# Minibinder design against a Desulfovibrio FliL family protein

The target was a flagellar basal body-associated FliL family protein from Desulfovibrio.

Target sequence: GAAQQSPPAGARIERQSDLPRSSGMVLPLPPVTVNLSDPGGRRYLKLGMEVEVNADVSAELKAHSARIRDAVIMLLAGKSYGDISTPDGKVLLKAEIAARLNQILGAQRVVRVYLTDFVVE

Starting binder sequence: QADEFLREVLPREIDEMYRDFARSDDADDFDAEEFEEIFEIARREREALAEFVRSDEEALNAVTIAFVRQLLERRRRARRQ

The two are predicted to dock like this:
């Protein structure tokens, strides 16, 4: 990848004339709050996510918003704080979310998941 | 034997995980058929995870170990109904 990738191309996109065929299109997902499976049931995860996609699937993500939220909640429902607090656990979680999203989309569109907010209370 | 099965069927990276688990107390909770099913699932998930964990073998192995441990916990929980 060229270092020429400007900061989130939003500012450049407003010019409309030479939209990059953007590798690295990043789309937000609705945040989720999930009870973790720790003893006592008192831990919550507030998870913010963005996804890097190889095609503009904004409409599909919106159309499947409830399915996506449900899939992420179900994925997290069996996890404890210990499962997700380690670097390896977070890498696994990102990969699992990407796989579920691609299943919902019916094609390999999501190439990376970014955890933009990760708050355990 | 289980070691020969792992070397012939599962990727080599999973062989060590199977051996470590087979020596643990948790191994007695699962019979051979259930073991085979779990590691079949792990093998398929590792292939899918490799698309998203590109850096090196060590990272992919660590993520695969984490997946197996979490899968075992889910199976154990489901059996306790």
């Amino acid at each position: 990848g060229a270092a020429q990738q400007s900061p989130p191309a939003g500012a450049r996109i407003e010019r409309q004339s030479d939209l990059p065929r953007s590798s690295g299109m990043v789309l937000p997902l609705p945040p989720v709050t999930v009870n973790l499976s720790d003893p006592g049931g008192r831990r919550y995860l507030k998870l913010g996510m963005e996804v890097e996609v190889n095609a503009d699937v904004s409409a599909e993500l919106k159309a499947h918003s409830a399915r996506i939220r449900d899939a992420v909640i179900m994925l997290l429902a069996g996890k404890s704080y210990g499962d997700i607090s380690t670097p390896d656990g977070k890498v696994l979680l990102k990969a699992e979310i990407a796989a579920r999203l691609n299943q919902i989309l019916g094609a390999q569109r999501v190439v990376r998941v970014y955890l933009t907010d990760f708050v355990v209370e | 034997q289980a070691d020969e099965f792992l070397r012939e069927v599962l990727p080599r990276e999973i062989d060590e995980m199977y051996r470590d688990f087979a020596r643990s107390d948790d191994a007695d909770d699962f019979d051979a058929e259930e073991f085979e099913e779990i590691f079949e699932i792990a093998r398929r998930e590792r292939e899918a995870l490799a698309e998203f964990v590109r850096s090196d073998e060590e990272a992919l192995n660590a993520v695969t170990i984490a997946f197996v441990r979490q899968l075992l916990e889910r199976r154990r929980r489901a059996r306790r109904q």

All structures and binding outcomes here are computational predictions, and none was measured in the laboratory.

## Binder helices 2 and 3

The first variant made two substitutions in the binder: F to W at position 52, in helix 2, and R to L at position 77, in helix 3. The starting design, which served as the baseline, could not be placed reliably on the target, so neither old residue had known partners. Predicted affinity was lower. The variant had no dependable pose either, leaving no contacts to explain the loss.

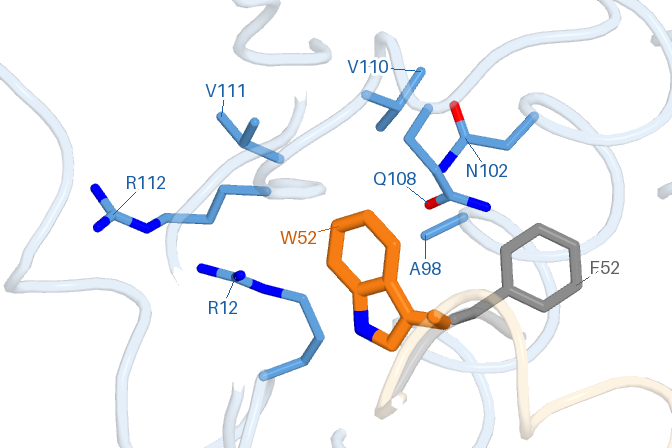
F to W at binder position 52 near target A98, V111 and R112, with the old side chain gray, the new one orange and target residues blue. Each close-up shows one of several predicted models, with close polar atoms joined by dashes; the description keeps to bonds found in a majority of the models.

Next came A to F at position 62 with R to E at position 77, both in helix 3 and both without established contacts. Computed binding was essentially unchanged, and the baseline stayed. Adding an aromatic ring and reversing a charge had not settled the binder's placement.

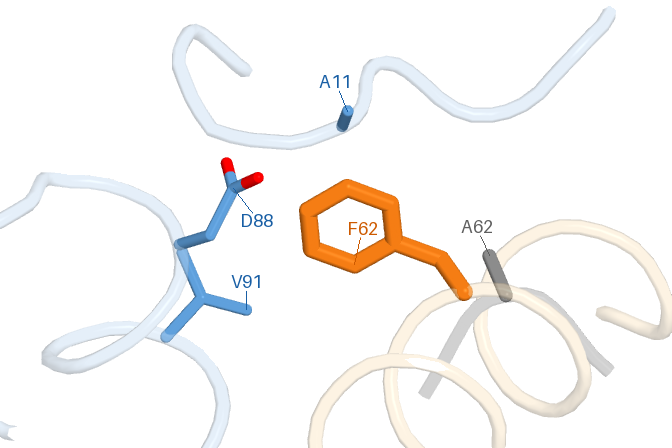
A to F at position 62, with target A11, D88 and V91.

Another variant replaced two phenylalanines whose partners were unknown, with F to K at position 52 and F to Y at position 67, in helix 3. It underperformed in silico. Its pose remained uncertain, and the cost could not be assigned to either substitution.

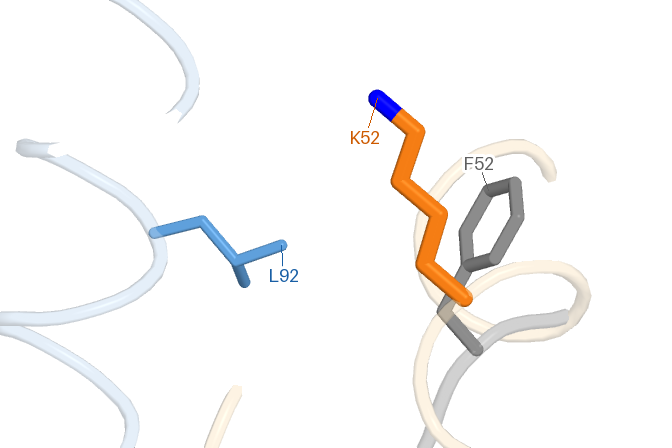
F to K at position 52, with target L92.

R to Y at position 74 exchanged a positive helix 3 side chain, with no defined contact, for an aromatic one. Computed binding went down. This substitution was responsible, but without a reliable complex the reason was unclear.

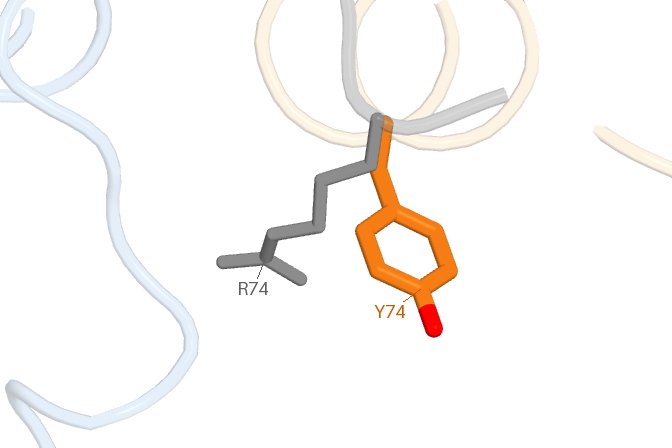
R to Y at position 74, with no target residue near enough to draw.

L to E at position 49, in helix 2, was paired with F to W at position 67. Neither original residue could be assigned a target partner. Predicted affinity was lower, and the starting design remained the baseline. Burying a charge or crowding a larger ring can each be costly, but the unsettled pose offered no evidence for either.

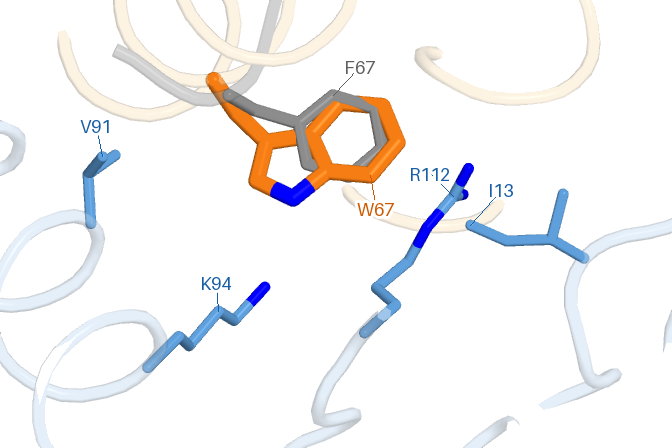
F to W at position 67, with target I13, V91, K94 and R112.

V to F at position 53 enlarged a hydrophobic helix 2 residue that had no known contact. This variant outperformed the start in silico and became the baseline. The binder now had a credible pose, with F53 resting against target A95. Alanine leaves room on a helix surface, and the ring probably covered a patch that valine was too short to fill.

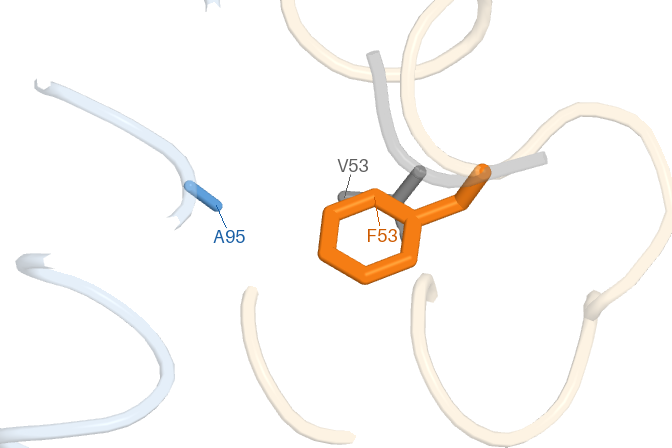
V to F at position 53, with target A95.

## The target surface from G78 to E96

The following variant combined E to Y at position 45, in helix 2, with A to K at position 66, in helix 3. Binder E45 had sat near the similarly charged target E96, while A66 had packed against target D88 and L92. Computed binding fell sharply, and the pose was no longer reliable. Lysine may have been too long for the space alanine occupied, although the tyrosine could also have been at fault.

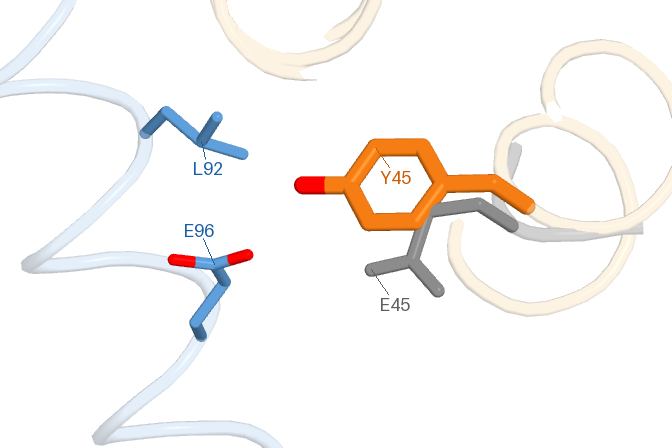
E to Y at position 45, overlaid on the earlier pose with target L92 and E96.

F to H at position 67 was tested alongside R to F at position 74. Binder F67 had lain against target L92, and R74 had hydrogen bonded to the backbone of target G78 while sitting close to the positive K79. Predicted affinity was lower, so the baseline was kept. The variant had no clear placement. A more polar ring beside L92 and the loss of arginine's hydrogen bond were both plausible causes.

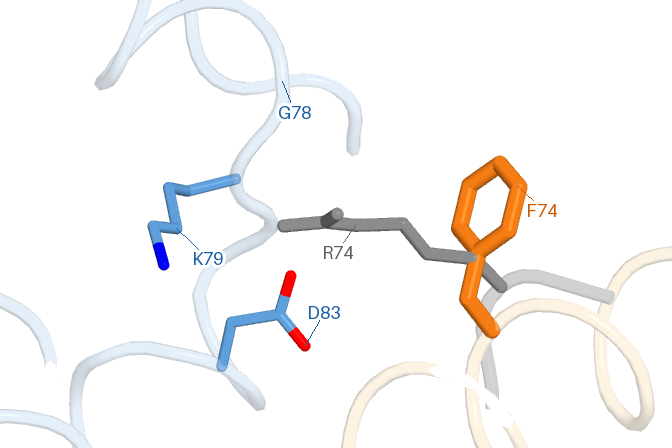
R to F at position 74, overlaid on the earlier pose with target G78, K79 and D83.

## The target's helix and strand edge, and the K79 and D83 site

F to Y at position 52 came together with F to M at position 67. The old rings had touched target A98 and L92, respectively. Computed binding went up by a large margin, and both substitutions entered the baseline.

Y52 packed against K94, A95 and A98 on the target helix and V111 and R112 on a target strand. Its backbone hydrogen bonded to R112, and its hydroxyl to the backbone of V113, while M67 kept the contact with L92. Elsewhere, binder L49 reached target E96, and binder R54 approached the like-charged target R112. Binder E45 moved away from E96, and A66 left L92. The new contacts suggested that tyrosine anchored helix 2, though this variant did not separate the two substitutions.

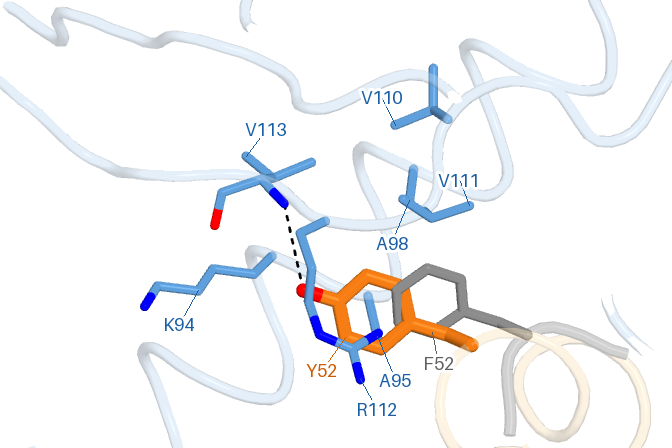
F to Y at position 52, with target K94, A95, A98, V111, R112 and V113.

Q to R at position 70 altered a helix 3 residue that had hydrogen bonded to target K79 and to the backbone of D83, against which it also packed. Predicted affinity was much lower, and the binder lost its defined pose. Glutamine's amide can both donate and accept hydrogen bonds. Arginine cannot accept one from lysine, and probably brought unwelcome positive charge toward K79 as well.

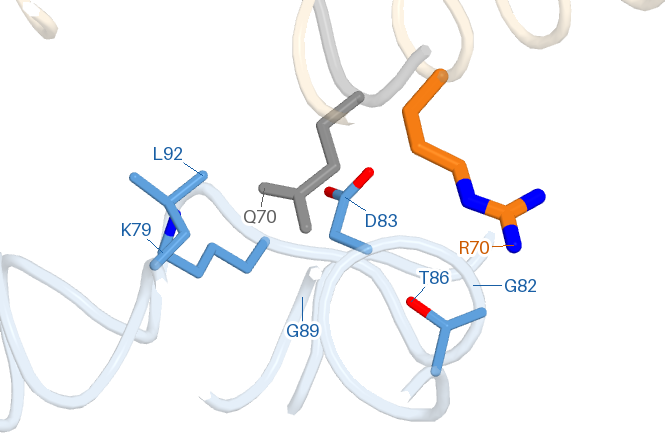
Q to R at position 70, with target K79, D83 and L92.

M to Y at position 67 put a ring where methionine had touched target L92. The variant performed about the same in silico, and M67 was retained. Tyrosine also packed on L92, suggesting that either side chain could cover this leucine. Binder E45 returned to the vicinity of target E96 as binder R54 left target R112, exchanging one like-charge pairing for another.

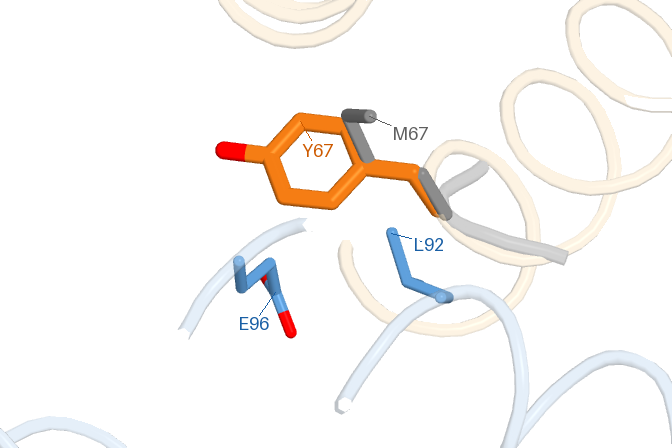
M to Y at position 67, with target L92 and E96.

Y to L at position 52 replaced the residue that had spanned the target's helix and strand and bonded to R112 and V113. Computed binding went down, and the baseline kept its tyrosine. Leucine touched target A95, A98, A99 and V111 but made neither hydrogen bond. Binder L49 also lost target E96, F53 lost V91, and R54 moved away from R112. Hydrophobic packing alone appeared insufficient to hold helix 2 in the same place.

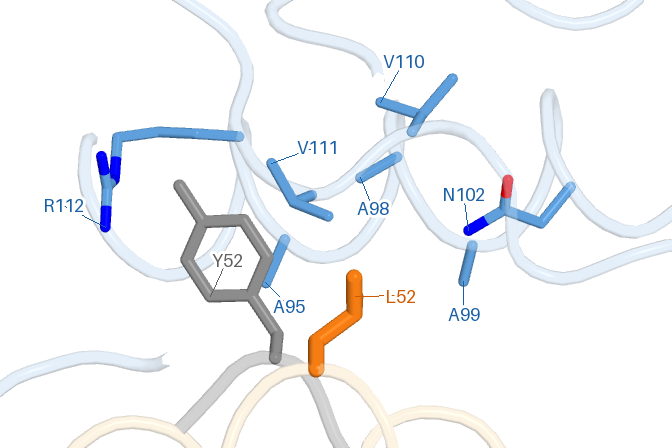
Y to L at position 52, with target A95, A98, A99, V111 and R112.

## Peripheral positions and the central contacts

E to R at position 16, in helix 1, was combined with S to D at position 55, in the loop after helix 2. Neither old residue had a consistent target contact. Predicted affinity was higher, and the pair was carried forward. The new residues made no lasting contact either, but binder R54 was no longer close to target R112. Reduced repulsion may have helped, although the contacts did not establish a cause or show which substitution mattered.

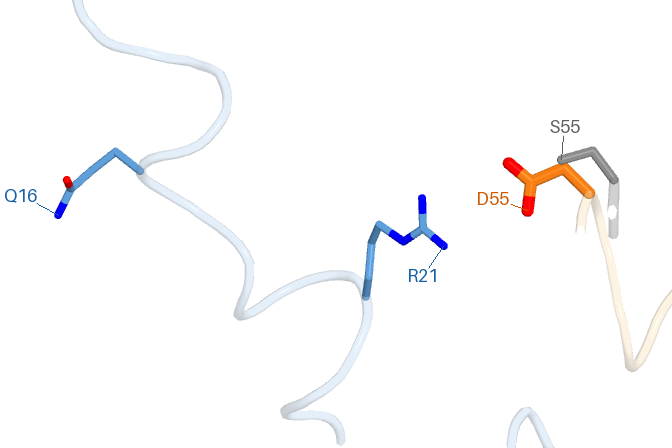
S to D at position 55, with target Q16 and R21.

Y to F at position 52 removed only the hydroxyl from a side chain that had packed between target K94, A95, A98, V111 and R112 and bonded to the V113 backbone. The variant underperformed badly in silico. Phenylalanine touched just A98 and A99, with no hold on the strand. Together with the leucine result, this suggested that the hydroxyl fixed the ring in position. Leucine's smaller penalty may have reflected its remaining contacts with A95 and V111.

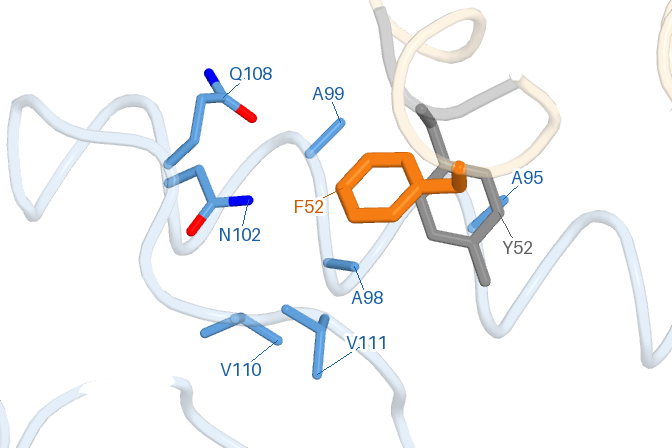
Y to F at position 52, with target A95, A98, A99 and V111.

R to E at position 23 reversed a helix 1 charge that had no regular partner on the target. Computed binding held level, and the substitution was not adopted. Glutamate also stayed clear of the target, which likely explained the tolerance.

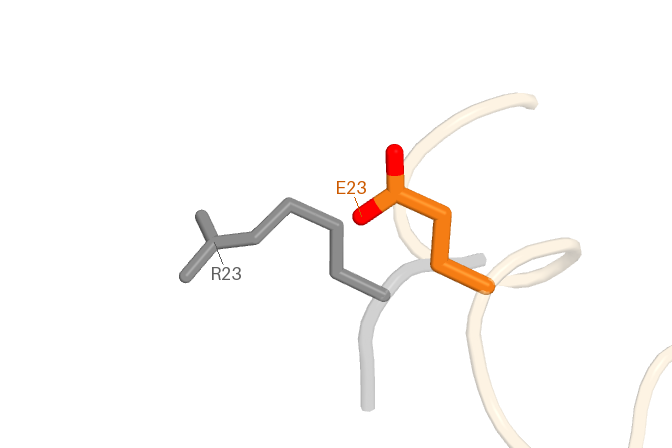
R to E at position 23, with no target residue within drawing range.

Q to M at position 70 put a nonpolar side chain of similar size in place of the amide that had bonded to target K79 and the D83 backbone. Predicted affinity was far lower. Methionine packed against D83 and L92 but formed neither hydrogen bond, and binder Y52 lost contact with target K94. As with arginine, the likely problem was the loss of glutamine's paired hydrogen bonds, which extra packing did not replace.

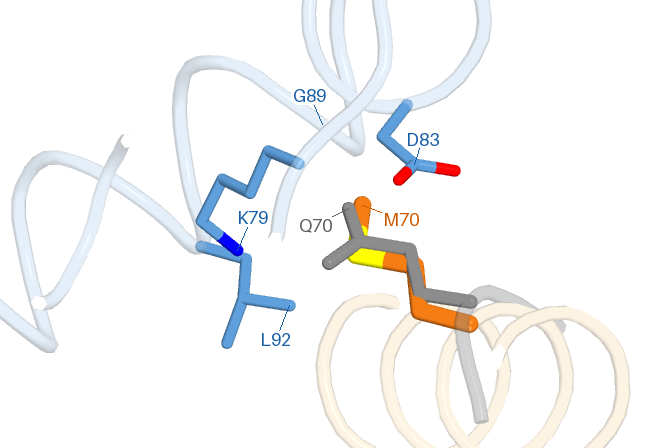
Q to M at position 70, with target K79, D83, G89 and L92.

A to L at position 48 lengthened a helix 2 residue that had only grazed target A99. There was no appreciable change in computed binding, so alanine stayed. Leucine brushed target A99 and Q103, apparently too lightly to bury much more surface.

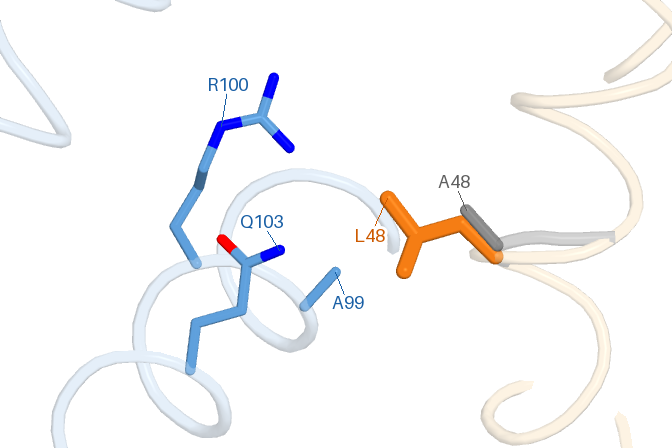
A to L at position 48, with target A99, R100 and Q103.

Y to R at position 18, in helix 1, was paired with M to Y at position 67. Binder Y18 had made no persistent target contact, while M67 had packed on target L92. The variant outperformed the baseline in silico, and both substitutions were kept. R18 did not engage the target, Y67 lay against L92, and binder E45 again approached target E96. These contacts did not explain the gain. M to Y alone had been neutral on an earlier baseline, which pointed toward R18 or a combined effect without proving either.

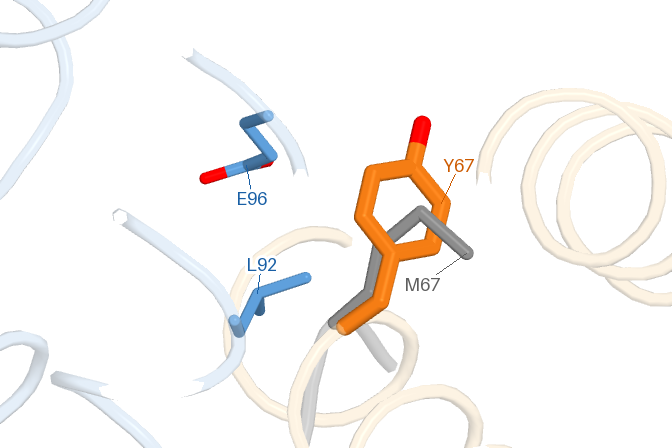
M to Y at position 67, with target L92 and E96.

## The overall interface

That last variant was the best design, with a confidently modelled interface and much higher predicted affinity than the start. It carried the new residues R16, R18, Y52, F53, D55 and Y67.

Final binder sequence: QADEFLREVLPREIDRMRRDFARSDDADDFDAEEFEEIFEIARREREALAEYFRDDEEALNAVTIAYVRQLLERRRRARRQ

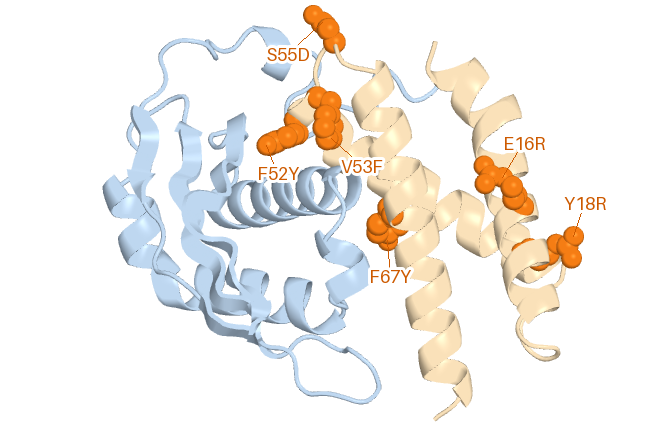
The whole final complex, with the target pale blue, the binder pale orange and side chains that differ from the start as orange spheres.

The predictions favored two hydrogen-bonding anchors flanking a hydrophobic patch. Binder position 52 needed tyrosine, with its ring between the target helix and strand and its hydroxyl on the V113 backbone. Position 70 needed glutamine, bridging target K79 and the D83 backbone. Phenylalanine or leucine at 52, and arginine or methionine at 70, all reduced computed binding and are best avoided.

Between the anchors, the models favored nonpolar coverage of the target helix. Binder F53 covered target V91 and A95, L49 lay on A95 and E96, and V63 met V91 and L92. Position 67 accepted methionine or tyrosine against L92.

Binder E45 and R74 remained near like charges on target E96 and K79, yet every variant that put an aromatic residue at either position had lower predicted affinity, though most carried a second substitution. Charge reversal at 23 and extra bulk at 48 made no difference in silico. The substitutions at 16, 18 and 55 accompanied predicted gains, but made no steady target contact and offered no clear rule.